The starting design was a nanobody modelled against an RNase H type-1 domain-containing protein from Sphingomonadales. The structures and the effect of each swap were inferred by computation, not measured.

Target sequence: MVAALAQRSLRLSRLKVYFDGGLRPEGMETAVVIRGEAHVRRDLGPGTSMDAEWLALLHAVALTRAIGWDAVVLIGDSAAVVAQANGVVRARGGDARHHAAFVEATAGQGPRVRYVKRAQNLAGGALARLHER

Starting design: QVQLQESGGGLVQPGGSLRLSCTASESISSFYWIGWYRQISGKERELVARIYFPGDIIDYSDSVKGRFTITRDNTKNTVYLQMNSLKRGDTAVYYCNALKFTAVGLLNIWGQGTQVTVSS

Co-folded model of the target and the binder:
Amino acid sequence: MVAALAQRSLRLSRLKVYFDGGLRPEGMETAVVIRGEAHVRRDLGPGTSMDAEWLALLHAVALTRAIGWDAVVLIGDSAAVVAQANGVVRARGGDARHHAAFVEATAGQGPRVRYVKRAQNLAGGALARLHER
Amino acid sequence: QVQLQESGGGLVQPGGSLRLSCTASESISSFYWIGWYRQISGKERELVARIYFPGDIIDYSDSVKGRFTITRDNTKNTVYLQMNSLKRGDTAVYYCNALKFTAVGLLNIWGQGTQVTVSS
């Protein structure tokens, strides 16, 4: 009992899950990096860079449901998407449909969503490697 | 696995109409989006019309606004594209496409395509 409680206290850090969206001539793409593994989707059709970033966040939400959202933090390099997901900035126009999907999918009990600089986003590295020779 | 079955393509004169159907092997209300893309010969695949499940929000490409209408019938797991005032430039292979978020990630599902030819 005491050892189990101490073990839980020592595991307060959340699993970092990185997401990034990209826009290529052939369409939108997403990457989600979980435990060093990249989960990539390509050829998602036309859209904006904001659309791609939102799809990447929703992709990460879906992949982390089975892990437990209280045990993860979703990390991206779009300040706008992060602010909209956290309710700090109102999602408008085309972003509103993605935000509605995020709210519905998480039912107000979703994972933490945090910002990092582009250079520190592991999902951005995964997307970049798709386009190397 | 999830399958999309298209029908309704064919040959039509300019100014004519066609209705495309796309039937899914499961409930379309489980998709994030479902809709239509087309590939005009020699060009990249482009969006035609798409329904987002949350809020029933519909996107149309500018080239089809006012002429094409996308609708759905959840009881038949079917999405329709009513194409009116067809032009020669609408000649393409039309593909049904759906996006679904699952426990194993994002599924991007394509139908086999149906040919629409607008010619006199």
């Amino acid at each position: 009992m005491v050892a189990a409680l101490a073990q839980r206290s020592l595991r307060l850090s959340r699993l970092k899950v990185y997401f990034d969206g990209g826009l290529r001539p052939e369409g939108m793409e997403t990457a989600v990096v979980i435990r060093g593994e990249a989960h990539v989707r390509r050829d998602l059709g036309p859209g904006t860079s904001m659309d791609a970033e939102w799809l990447a966040l929703l992709h990460a939400v879906a992949l982390t449901r089975a892990i437990g959202w209280d045990a993860v933090v979703l990390i991206g390099d779009s300040a706008a998407v992060v602010a909209q997901a956290n309710g700090v900035v109102r999602a408008r126009g085309g972003d509103a449909r993605h935000h509605a999907a995020f709210v519905e999918a998480t039912a107000g009990q979703g994972p933490r969503v945090r910002y990092v600089k582009r250079a520190q986003n592991l999902a951005g590295g995964a997307l970049a490697r798709l386009h190397e020779r | 696995q999830v399958q999309l079955q298209e029908s309704g393509g064919g040959l039509v004169q300019p100014g004519g109409s066609l209705r495309l159907s796309c039937t899914a092997s499961e409930s379309i209300s489980s998709f994030y989006w479902i809709g239509w893309y087309r590939q005009i010969s020699g060009k990249e695949r482009e969006l035609v019309a798409r329904i987002y499940f949350p809020g029933d929000i519909i996107d149309y490409s500018d080239s089809v606004k006012g002429r094409f209408t996308i609708t759905r019938d959840n009881t038949k797991n079917t999405v329709y594209l009513q194409m009116n005032s067809l032009k020669r430039g609408d000649t393409a292979v039309y593909y049904c496409n759906a996006l679904k978020f699952t426990a194993v990630g994002l599924l991007n599902i394509w139908g086999q395509g149906t040919q629409v030819t607008v010619s006199s």

Residues were numbered sequentially along each chain, not by an antibody convention. In the binder's CDR1, Y32 lay against target L55, L58, H98 and A101 and hydrogen-bonded to H98, while W33 met target L55. In CDR2, Y52 and I57 rested on target R97, D59 formed a salt bridge with it, and P54 touched target A101. In CDR3, F101 covered target L58, H59 and A62, L106 met target R41, L44 and H59, and N108 hydrogen-bonded to the backbone of target D43. Framework residues Y37 and L47 leaned on the target loop around P46.

## Trial 1: F101W

The CDR3 swap F101W caused a large predicted loss, so the starting sequence remained the working design. Phenylalanine had lain along a target helix at L58, H59 and A62, whereas the tryptophan variant could not be placed reliably. The larger ring system may not have fitted this patch.

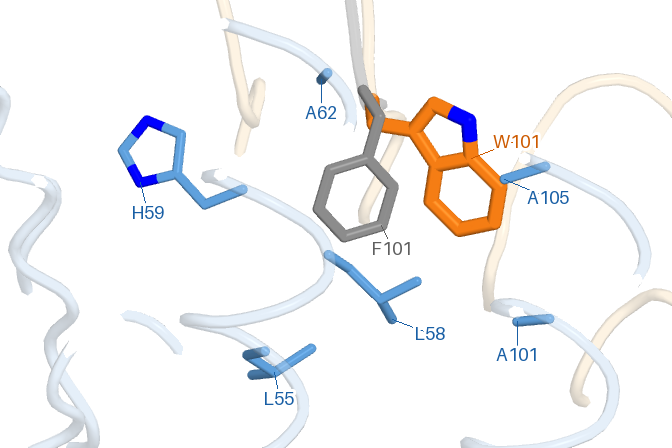
F101W near target L58, H59 and A62, with the old side chain in gray, the new one in orange and target residues in blue. Throughout, dashed lines are the polar contacts of just the one model drawn; the text counts only contacts that most of the models share.

## Trial 2: L106I

With L106I in CDR3, predicted binding was improved, and the swap was carried forward. Like leucine, isoleucine contacted target R41, L44 and H59 and made a backbone hydrogen bond to R41. The unchanged contacts did not explain the gain, although branching closer to the backbone may have steadied the loop.

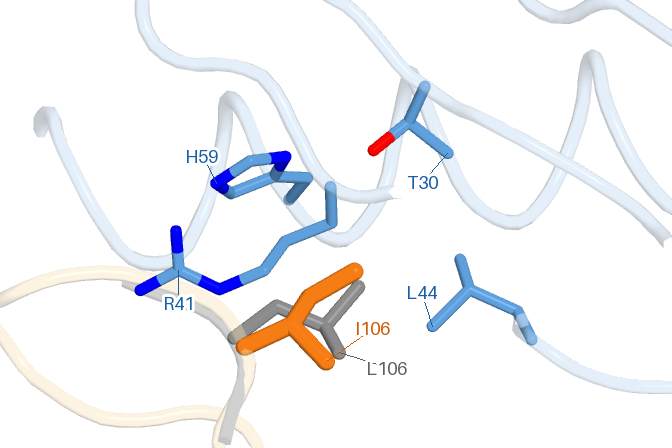
L106I among target T30, R41, L44 and H59.

## Trial 3: Y52N, P54V and F101L

Together, Y52N, P54V and F101L were predicted to be very damaging and were dropped. Binder N52 still reached target R97, but V54 had no stable partner, and L101 kept target L58 while losing H59. Binder W33 also left target L55. Thinner nonpolar coverage of the helices was a plausible cause, but no single swap could be blamed.

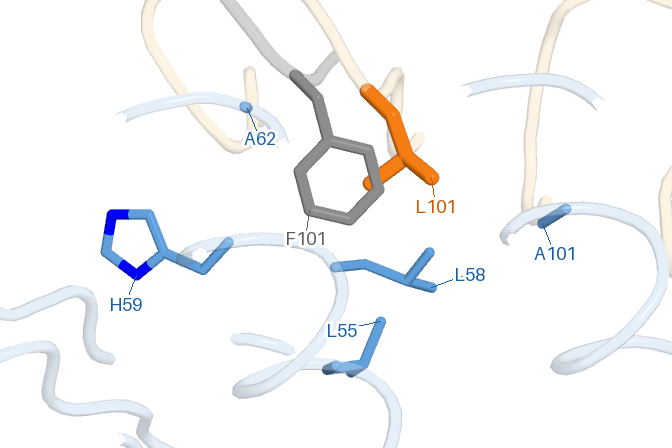
F101L beside target L55, L58, H59 and A62.

## Trial 4: Y32W

Predicted binding was much weaker after Y32W in CDR1, and tyrosine was retained. It had fitted among target L55, L58, H98 and A101 while hydrogen-bonding to H98. Tryptophan gave no dependable arrangement of the complex, suggesting that a bulkier ring without the hydroxyl could not fill the same role.

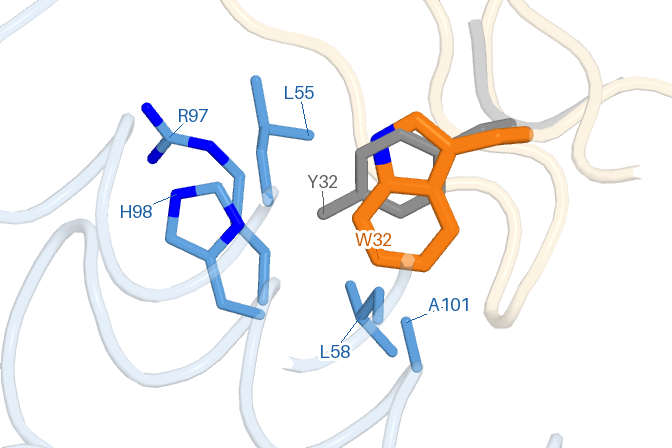
Y32W with target L55, L58, H98 and A101.

## Trial 5: R50Y

R50Y in CDR2 sharply reduced predicted binding and was not kept. Arginine had only grazed target L44 and P46, and tyrosine made no lasting contact. So small a difference did not account for the result; arginine may have helped to position neighbouring binder residues.

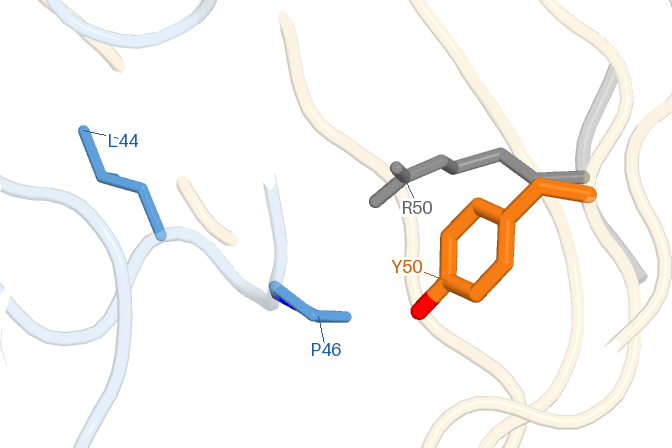
R50Y next to target L44 and P46.

## Trial 6: G105F

A large predicted loss followed G105F in CDR3, so glycine stayed. It had lightly touched target H59 and L63, while phenylalanine merely brushed target R41. The ring thus added little contact, and the loop may have depended on glycine's small size or backbone freedom.

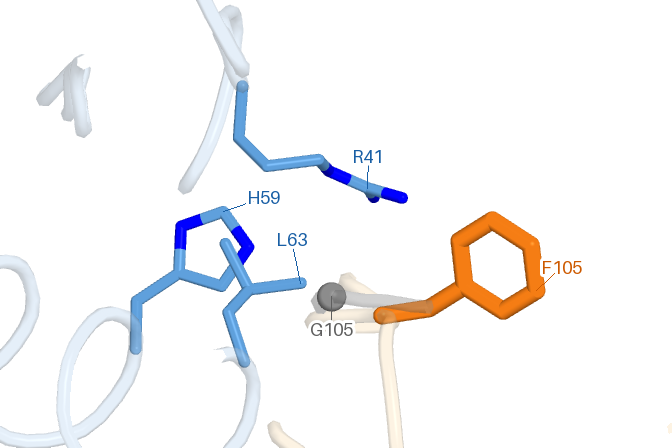
G105F near target R41, H59 and L63.

## Trial 7: A103P

A103P in CDR3 was predicted to be tolerated, with essentially no change, and the working design kept alanine. Both residues made only glancing contact with target A62 and L63. This peripheral position apparently accommodated a rigid ring without benefiting from it.

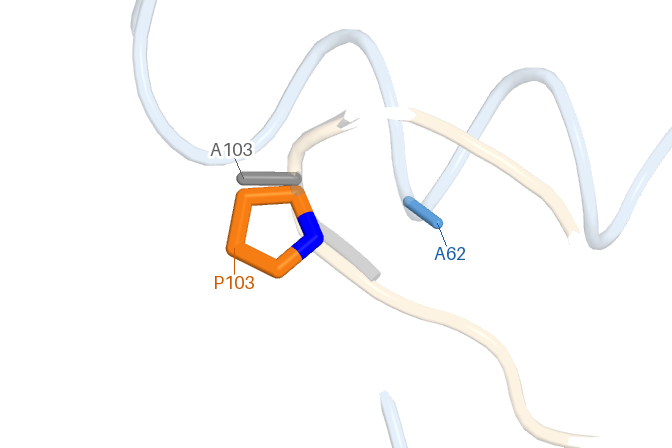
A103P beside target A62.

## Trial 8: I57A

The CDR2 swap I57A brought a predicted gain and joined L106I in the working design. Alanine still rested against target R97, and binder Y37 picked up contact with target G45. The extra bulk of isoleucine therefore seemed unnecessary, and removing it may have let the binder settle more favorably.

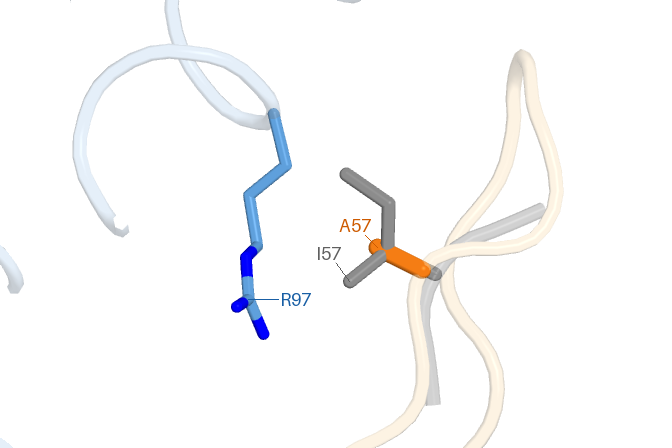
I57A next to target R97.

## Trial 9: R50P, F101Y and I106L

Combining R50P, F101Y and I106L left predicted binding far weaker, and none was adopted. Binder F101 had met target L58 and H59, I106 had met target R41, L44 and H59, and R50 had skimmed the target loop. The variant had no reliable placement. Proline may have distorted the binder, or the new hydroxyl may have suited its site poorly, but these effects could not be separated from the reversal of L106I.

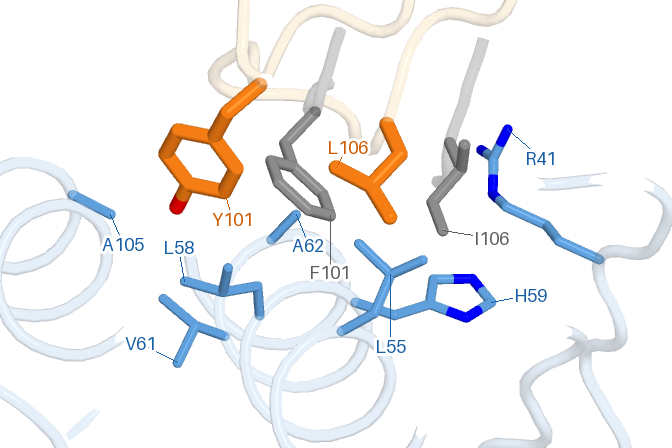
I106L and F101Y with target R41, L58, H59 and A62.

## Trial 10: V104P

V104P in CDR3 was predicted to be highly damaging, and valine remained. Its backbone hydrogen bond to target R41 gave way to a faint proline contact with target L63, and binder P54 lost contact with target E104. Proline probably restricted the backbone to a shape unsuited to that bond.

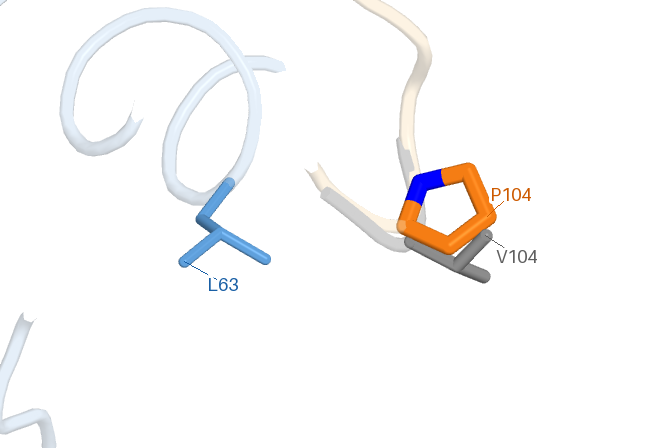
V104P near target L63.

## Trial 11: Y32R, F101R and N108Q

Y32R, F101R and N108Q together produced a large predicted loss and were discarded. The two aromatic residues had shared the helical patch around target L58, and binder N108 had engaged target D43 and L44. No trustworthy placement emerged for the variant. Two positive charges on a largely nonpolar patch were a likely burden, although the longer glutamine may also have mattered.

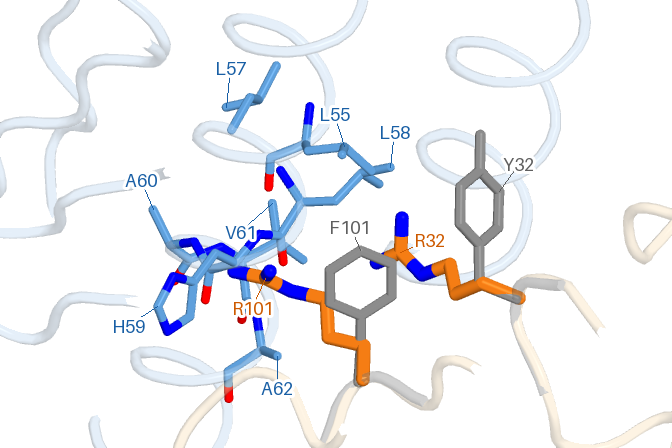
Y32R and F101R near target L55, L58, H59 and A62, with the variant laid onto the earlier design's pose.

## Trial 12: Y32W

Y32W, now made in a working design carrying I57A, again greatly reduced predicted binding and was dropped. Tyrosine had retained its contacts around target H98, while the tryptophan variant again lacked a reliable position. Trimming CDR2 had apparently done nothing to accommodate the larger ring.

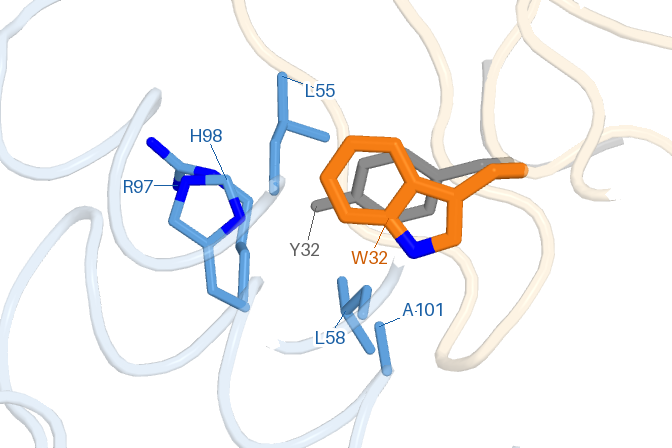
Y32W among target L55, L58, R97, H98 and A101.

## Trial 13: P54L, I58T and V104E

P54L, I58T and V104E were jointly predicted to be advantageous, and all three entered the working design. Binder L54 kept proline's contacts with target A100 and E104, but not A101. Binder T58 made a backbone hydrogen bond to target R97, where isoleucine had had no stable contact, and binder E104 preserved the backbone bond to target R41.

The framework contacts also shifted. Binder E44 met target P25, binder R45 formed a salt bridge with target D43, and binder W110 hydrogen-bonded to that aspartate's backbone. Binder Y37 and L47 lost target G45 and P46, respectively. The added polar contacts may have outweighed those losses, but no one swap could be credited.

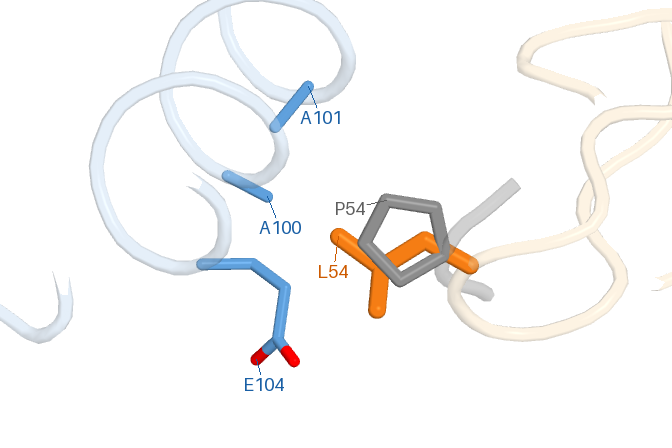
P54L beside target A100, A101 and E104.

## Trial 14: Y52F

Predicted binding was weaker with Y52F in CDR2, so tyrosine was kept. Phenylalanine still lay against target R97, and binder Y37 regained target G45. However, binder T58 lost its bond to target R97, and binder E44 and R45 lost target P25 and D43. The hydroxyl may have helped orient the binder, although it showed no hydrogen bond to the target.

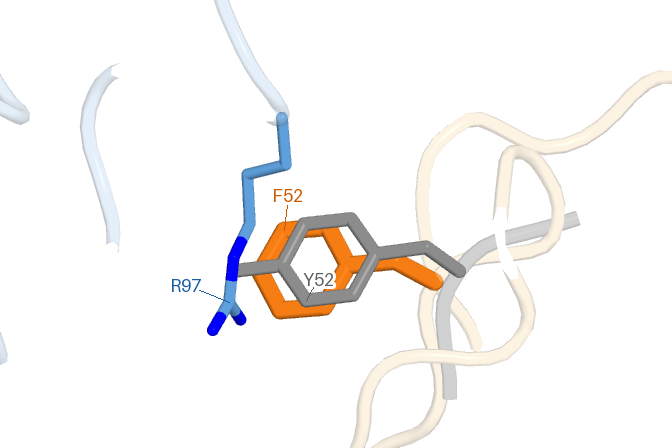
Y52F against target R97.

## Trial 15: R50F, E104Q and I106P

The binder swaps R50F, E104Q and I106P led to a large predicted loss and were not retained. F50 lacked arginine's light contact with target P46. Q104 made backbone bonds to target H59 as well as R41, and P106 kept isoleucine's partners. Binder L99 and F101 replaced W33 on target L55, while the framework contact with target P25 and the salt bridge to target D43 disappeared. These distant losses may have contributed, but the contacts did not identify a responsible swap.

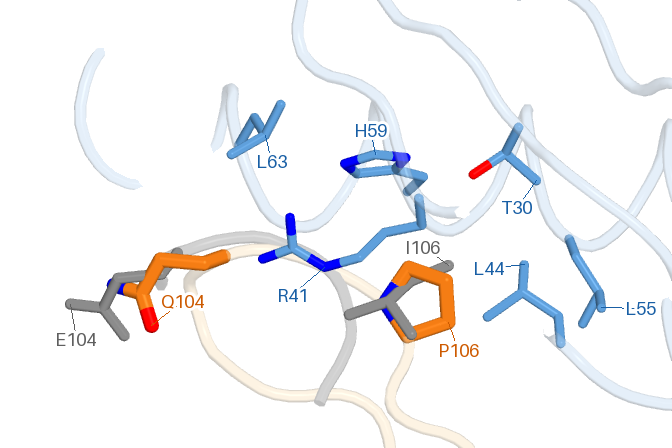
I106P and E104Q with target R41, L44, H59 and L63.

## The final design and the target's preferences

The best design came from trial 13 and carried P54L, I57A, I58T, V104E and L106I. Its predicted binding was much stronger than at the start, and its interface was modelled with confidence.

Final design: QVQLQESGGGLVQPGGSLRLSCTASESISSFYWIGWYRQISGKERELVARIYFLGDATDYSDSVKGRFTITRDNTKNTVYLQMNSLKRGDTAVYYCNALKFTAEGILNIWGQGTQVTVSS

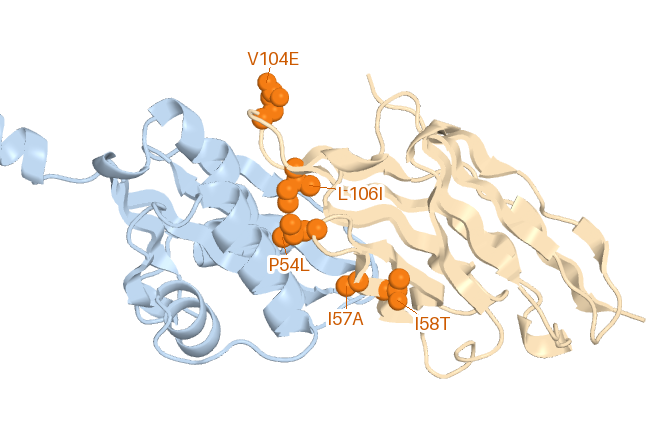
The final complex, with the target in pale blue, the binder in pale orange and side chains that differ from the start as orange spheres.

The predictions favored single aromatic rings on the target's helical patch around L58: tyrosine at binder position 32, bonded to target H98, and phenylalanine at 101, with binder W33 alongside. Around target R97, they favored tyrosine at binder 52 and a small side chain at 57, accompanied by the D59 salt bridge and the T58 backbone bond. Near target R41 and L44, they preferred isoleucine at binder 106 and intact backbone bonds from 104 and 106. Binder R45, N108 and W110 completed the interface at target D43, although their separate contributions were untested.

The predictions disfavored tryptophan at binder 32 or 101, replacement of R50, removal of the Y52 hydroxyl, proline at 104 and a bulky ring at 105. Arginine at 32, proline at 106 and the other replacements of F101 also fared poorly, but were tried only alongside other swaps.